Mutations in a minibinder against a RelE/ParE family toxin

The target is a type II toxin-antitoxin system RelE/ParE family toxin from Bacteroidota.

Target sequence: MPLKYLLSREAEDDLLDAYDWYEQQRVGLGEEFLESMESARETILKNPETYRIRYKKRIRAFLVNRFPYLILYILENETVNVVAIFHTSRNPRILIKRFGK

Starting binder sequence: MKKLIREIYRALLENKENPNLAYAYMVAVLVEAIEEDEDEEEDEEIESLADVLDELYKKNKKRRGKKGPPYGESFQFPFEDLKEAFEKVLEEE

Predicted structure:
């Protein structure tokens, strides 16, 4: 079985929120965003280690082309688990609430 | 002290032609460190990283003005902004 690509519930919400926002800016822009996300998915699946990790942690980050988003994912058991789709102009401290306790 | 920040700073210097990768790495490390933090020394490491990210956020906002970046443009940090933010936080030991 080739690598699987799964989104967490929170990542699915991130994707839908972004799609809705882009559609509000211009009809059809949400579809262009989804095309870039699909291209990112394909790139990640070909080379799931596209970001070098020196800290020996499992979370990886992929810079999406054209749109200012990071895909944060974990590679585990031949599955790419997307945990967040994060807009790069937001303060990353907001991720503390999602992943911290 | 500040071991995490020094590691990321070294990675930035090794990849100075590609500073967006250093930023992406920093975000990933922040998230993972938060999930695994169980001692006060690690808490200081996380706050130091968050301070770097706050400095970067301020510089990015100042450069863009109040509107923020359009959703249709690629994310880019100038290398000097990243370098300056790390150095400021590393001086505060």
């Amino acid at each position: 079985m080739p690598l699987k690509y799964l989104l967490s519930r929170e990542a699915e919400d991130d994707l839908l929120d972004a799609y809705d926002w882009y559609e509000q800016q211009r009809v059809g822009l949400g579809e262009e965003f989804l095309e870039s996300m699909e291209s990112a998915r394909e790139t990640i699946l070909k080379n799931p280690e596209t970001y070098r990790i020196r800290y020996k942690k499992r979370i990886r980050a992929f810079l999406v082309n054209r749109f200012p988003y990071l895909i944060l994912y974990i590679l585990e058991n031949e599955t790419v688990n997307v945990v967040a789709i994060f807009h790069t102009s937001r303060n990353p401290r907001i991720l503390i609430k999602r992943f911290g306790k | 002290m500040k071991k995490l920040i020094r590691e990321i700073y070294r990675a930035l210097l090794e990849n100075k032609e590609n500073p967006n990768l250093a930023y992406a790495y920093m975000v990933a490390v922040l998230v993972e460190a938060i999930e695994e933090d169980e001692d006060e020394e690690e808490d200081e490491e996380i706050e130091s990283l968050a301070d770097v990210l706050d400095e970067l956020y301020k510089k990015n906002k100042k450069r863009r003005g109040k509107k923020g970046p359009p959703y249709g443009e690629s994310f880019q940090f100038p290398f000097e902004d990243l370098k300056e933010a790390f150095e400021k936080v590393l001086e505060e030991e």

All structures and binding outcomes here are computed predictions, not measurements.

1. Problem: With the starting binder as parent, what does E7D+I34P do in helices 1 and 2? Solution: The variant ranks about the same, and the parent stays. Binder position 7 has no steady contact either way. Proline gives up Ile34's packing against target Ile96 and Phe99, but new contacts, including a salt bridge from binder Glu32 to target Arg58, may compensate.

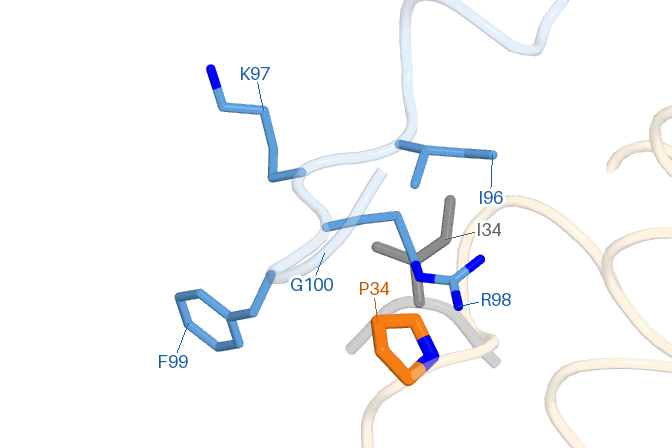
I34P near target Ile96 and Phe99, with the old side chain gray, the new one orange and target residues blue. Throughout, dashed lines are the polar contacts of just the one model drawn; the discussion ignores those that don't recur across predictions.

2. Problem: How does N20R+A28V+E35D, all in helix 2, fare? Solution: It outperforms the parent in silico and replaces it. Binder Arg20 lies against target Leu63 and hydrogen-bonds to the Val64 backbone. Valine extends position 28's reach from target Ile59 to Ile53 and Arg54, plausibly filling space better. Binder Asp35 trades packing on target Phe99 for a salt bridge with Arg58. No single mutation can take the credit.

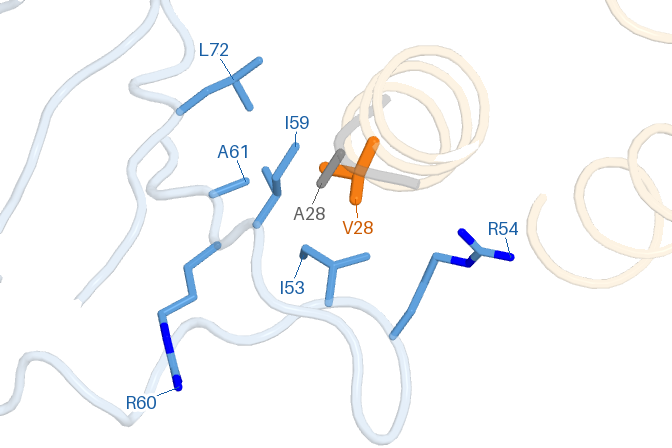
A28V among target Ile53, Arg54 and Ile59.

3. Problem: What follows when I34Y+D54W puts aromatics in helices 2 and 3? Solution: The modelled interaction gets weaker, and the parent stays. Binder Tyr34 keeps target Ile96 but loses Phe99. Tryptophan rests against the target's Ser89–Asn91 loop, sacrificing the aspartate's hydrogen bond to Asn91 and salt bridge with Arg93, probably a poor exchange.

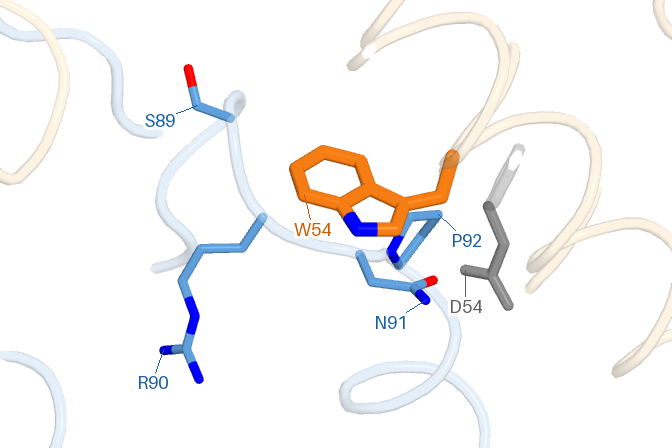
D54W beside target Ser89, Arg90 and Asn91, with the old binder laid onto the new pose.

4. Problem: Where does R20V+Y23T+V28I+P69Q, in helix 2 and a loop, rank? Solution: It ranks worse and is dropped. Binder positions 20 and 23 lose hydrogen bonds to the target backbone at Val64 and Arg90, perhaps because shorter side chains cannot reach. Binder Ile28 shifts to target Ala61 and Leu70, while Gln69 keeps target Trp21 but loses His87.

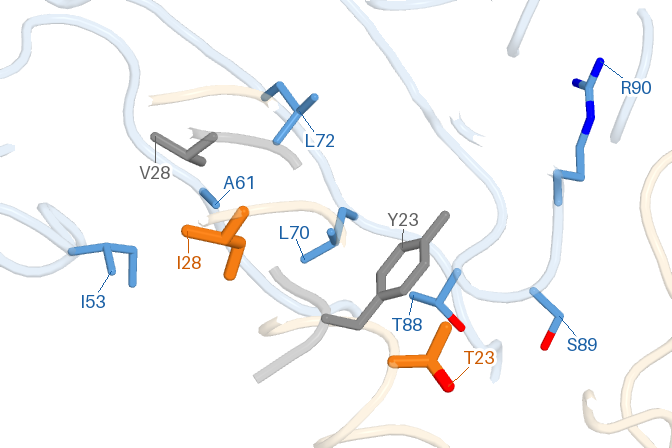
V28I+Y23T with target Ala61, Leu70, Thr88 and Arg90.

5. Problem: What comes of D35I+E73D, in helix 2 and a loop? Solution: This variant is expected to be a stronger binder and becomes the parent. Binder position 35 exchanges its salt bridge with target Arg58 for packing against Ile59 and Phe99, while the binder's Asp73 makes no lasting contact. This greasy patch may prefer a hydrophobic partner.

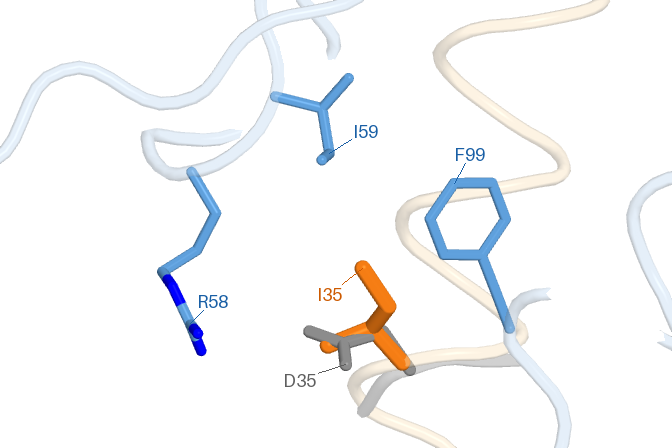
D35I beside target Arg58, Ile59 and Phe99.

6. Problem: What happens when A24L+V31I enlarges two helix 2 side chains? Solution: The pair is predicted to be harmful and is discarded. Binder position 24 keeps target Leu63 but loses Ile53 and Leu70; position 31 keeps target Leu95 and Phe99 but loses Ile59. Larger residues touching less suggests that the helix no longer seats properly.

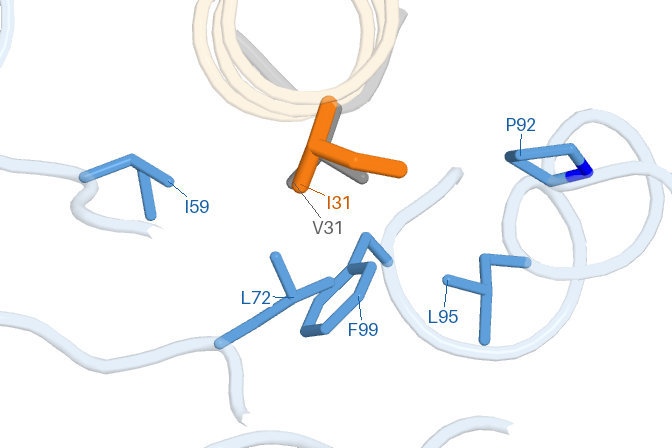
V31I among target Ile59, Leu95 and Phe99.

7. Problem: How does L53F+G68D+P69S+Q76G, in helix 3 and the following loop, compare? Solution: It ranks better and is carried forward. Binder Phe53 packs against target Pro92, which leucine only grazed; aromatic rings often pair well with proline. Position 76 moves its backbone hydrogen bonding from target Ser89 to Thr88. Either could contribute, while binder Asp68 and Ser69 merely brush target Trp21.

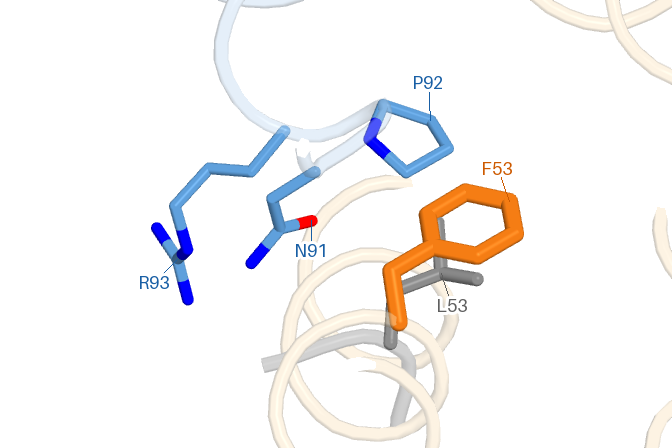
L53F near target Asn91, Pro92 and Arg93.

8. Problem: What does V28W+V31T+D54Q do in helices 2 and 3? Solution: It ranks far worse and is dropped. No reliable pose emerges, so only the parent's contacts offer clues. Tryptophan may crowd target Ile53 and Ile59, threonine brings a hydroxyl to the nonpolar patch around Leu95, and glutamine lacks the charge that paired with target Arg93.

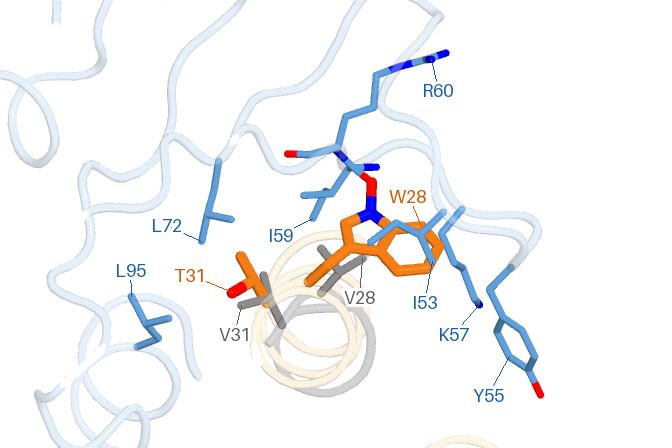
V28W+V31T with target Ile53, Ile59 and Leu95.

9. Problem: What follows when Y25S+A50G trims helices 2 and 3? Solution: The modelled interaction gets stronger, giving a new parent. Serine largely surrenders the tyrosine's packing on target Ile53 and Arg54. Binder Gly50 gains a backbone hydrogen bond to target Arg93, which alanine scarcely touched, so removing the methyl may allow a closer approach.

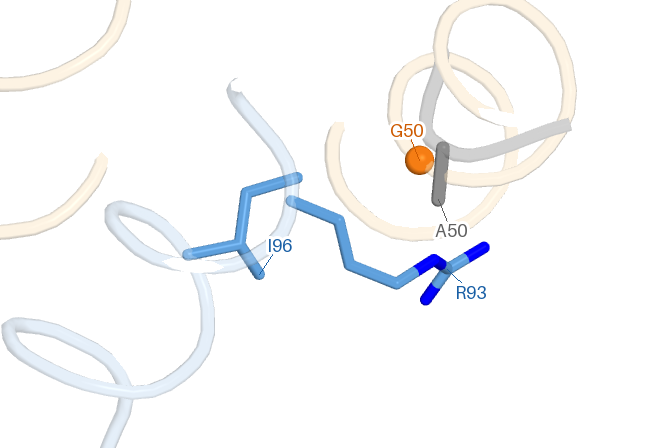
A50G beside target Arg93 and Ile96.

10. Problem: How does A24L+Y71Q, in helix 2 and a loop, fare? Solution: It underperforms in silico, and the parent stays. Binder Leu24 adds target Ile53 to Leu63 and Leu70, but binder Tyr23, Val28 and Ile35 lose contacts. Position 71 is marginal either way. Crowding at 24 is again plausible, though A24L is not isolated.

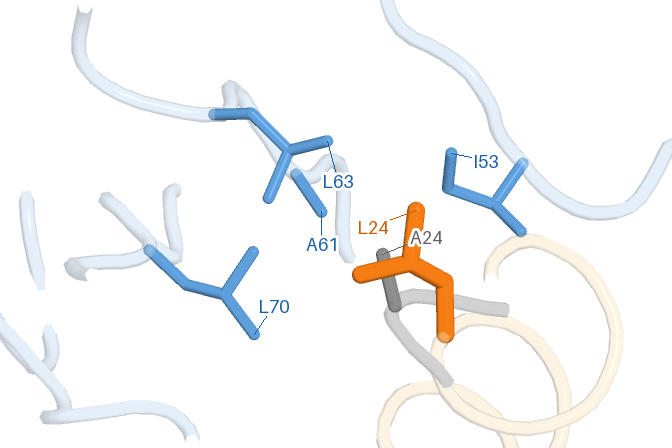
A24L among target Ile53, Leu63 and Leu70.

11. Problem: What comes of V31A+F77L, in helix 2 and a loop? Solution: The variant is expected to be a weaker binder and is set aside. Binder Ala31 retains target Phe99 but no longer reaches Ile59 or Leu95, and binder Leu77 loses the ring's contact with target Pro92. Both probably leave hydrophobic surface uncovered.

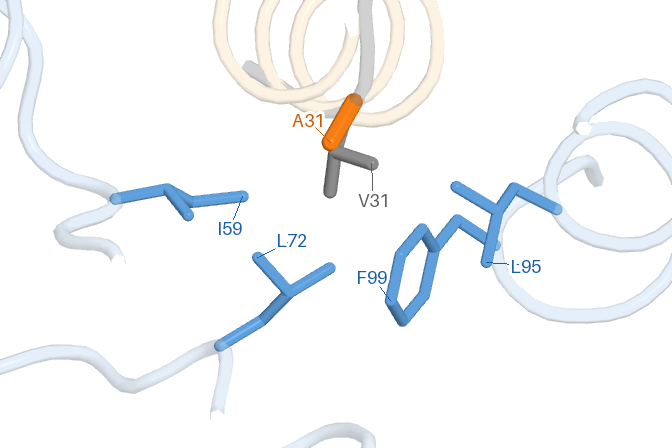
V31A with target Ile59, Leu95 and Phe99.

12. Problem: Where does I34T+E42T, in helices 2 and 3, rank? Solution: It ranks better and becomes the parent. Binder Thr34 touches target Ile96 and Phe99 as isoleucine did, and position 42 has no steady contact, so local contacts do not explain the gain. Elsewhere, binder Glu7 gains a salt bridge with target Lys57.

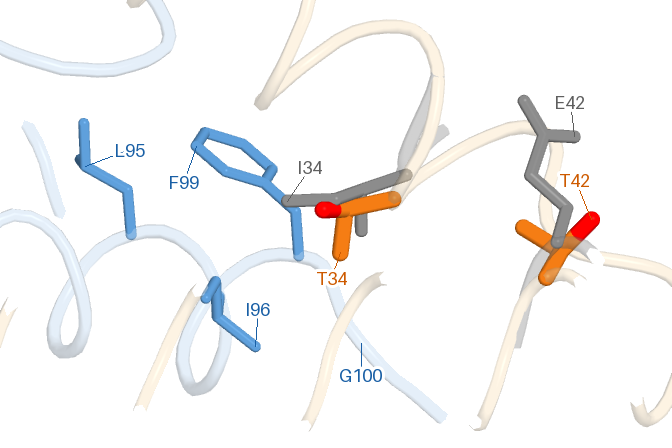
I34T+E42T, with target Ile96 and Phe99 drawn.

13. Problem: What does A11M+V28A+F77L do across helices 1 and 2 and a loop? Solution: It is predicted to be harmful and is discarded. Binder Met11 loses target Arg54, and Leu77 again loses target Pro92. Binder Ala28 keeps target Ile53 but releases Lys57 and Ile59, consistent with valine filling this site better.

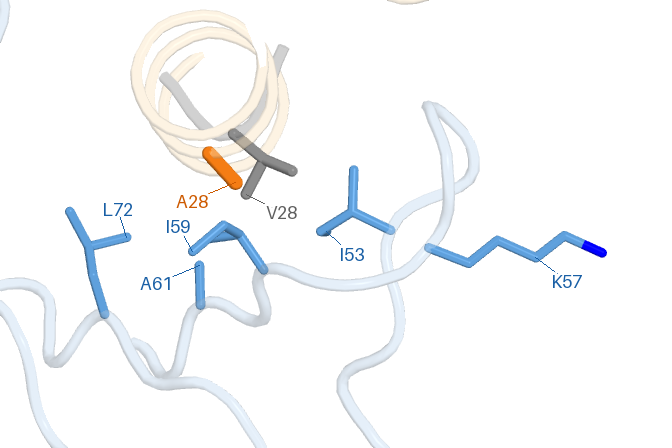
V28A among target Ile53, Lys57 and Ile59.

14. Problem: How does A11S+E32W+E47Q, spread over three helices, compare? Solution: The modelled interaction gets weaker, so the parent stays. Binder Glu32 bonds to the target backbone at Arg58 and Ile59 and pairs with Arg58's charge; tryptophan substitutes packing on target Tyr55, Lys56 and Ile59, probably too little compensation. Binder Gln47 replaces a salt bridge to target Arg93 with hydrogen bonds, and Ser11 loses target Arg54.

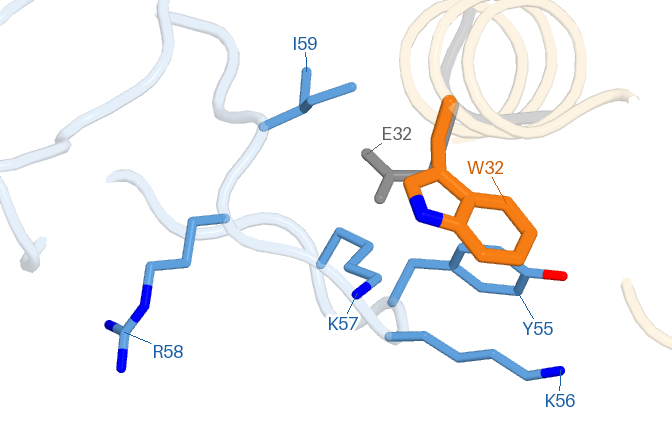
E32W beside target Tyr55, Lys56, Arg58 and Ile59.

15. Problem: What happens with L30P+E32A in helix 2? Solution: It underperforms greatly in silico and is dropped. Binder Ala32 touches target Tyr55 and Lys57 but cannot reproduce glutamate's polar bonds. Binder Pro30 still meets target Ile96, although proline within a helix may distort it.

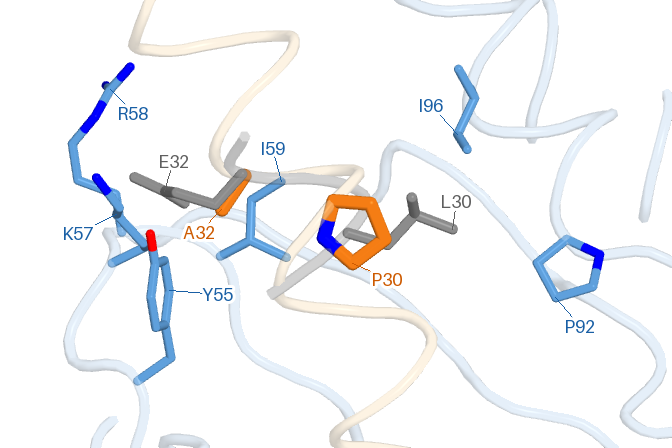
L30P+E32A with target Lys57, Arg58, Ile59 and Ile96.

16. Problem: How does L30H+D37E, in helix 2 and the next loop, fare? Solution: It is expected to be a much weaker binder and is not kept. The contacts explain little: binder His30 still meets target Ile96, Glu37 skims target Lys101, and binder Ala24 loses target Leu63. Burying polar histidine in place of leucine may be costly.

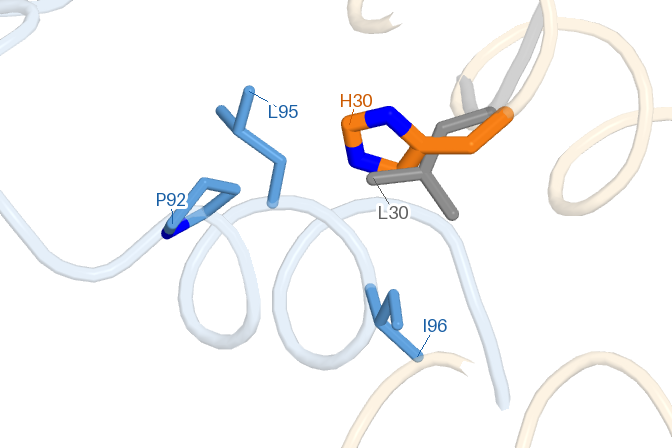
L30H near target Pro92, Leu95 and Ile96.

17. Problem: What comes of V29I+R64Y in helices 2 and 3? Solution: It is predicted to be harmless, ranking about level, and the parent stays. Binder position 29 keeps target Arg54. Binder Tyr64 settles against target Ser89, which arginine only brushed, but packing lost elsewhere may offset this.

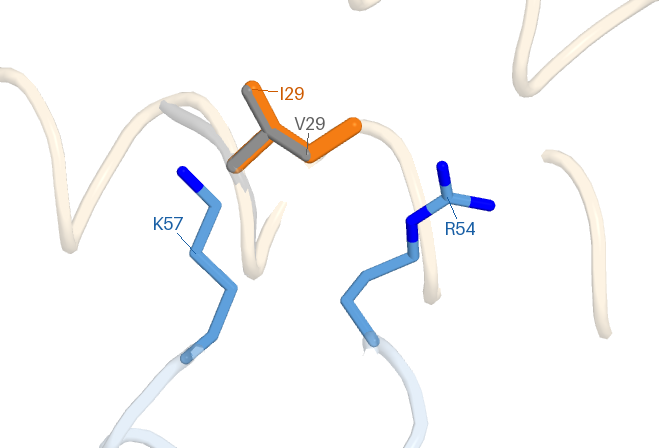
V29I beside target Arg54 and Lys57.

The best design is variant 12, which ranks far better than the start and has a confidently predicted interface. It carries N20R+Y25S+A28V+I34T+E35I+E42T+A50G+L53F+G68D+P69S+E73D+Q76G.

Final sequence: MKKLIREIYRALLENKENPRLAYASMVVVLVEATIEDEDEETDEEIESLGDVFDELYKKNKKRRGKKDSPYGDSFGFPFEDLKEAFEKVLEEE

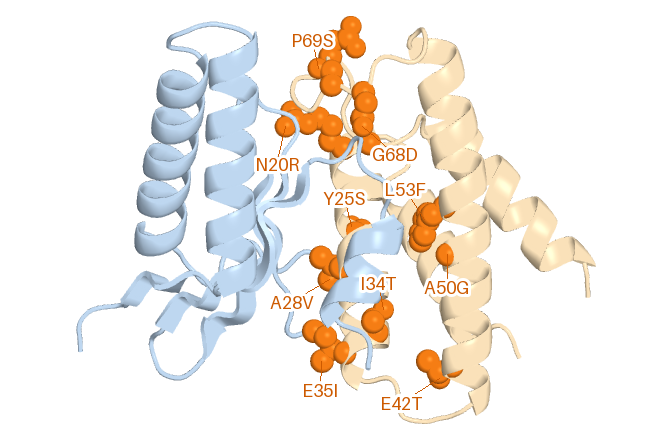
The final complex, with the target pale blue, the binder pale orange and side chains that differ from the start as orange spheres.

What does this target want from a binder? The predictions favor a closely fitted hydrophobic face on helix 2: Ala24 against target Leu63 and Leu70, Val28 against target Ile53 and Ile59, Leu30 against target Ile96, and Val31 and Ile35 around target Phe99. They also favor acidic anchors, with binder Glu32 holding target Arg58 and the adjoining backbone, and binder Glu47, Asp51 and Asp54 pairing with target Arg93. Binder Gly50 appears to leave room for that arginine, while the binder's Phe53 and Phe77 cover target Pro92 and its Gly76 backbone bonds to target Thr88.

Because the mutations come in groups, these preferences are inferences. The predictions argue against extra bulk at binder position 24, larger or smaller replacements for the valines at 28 and 31, proline or histidine at 30, and removing the acids at 32 and 54 or the ring at 77.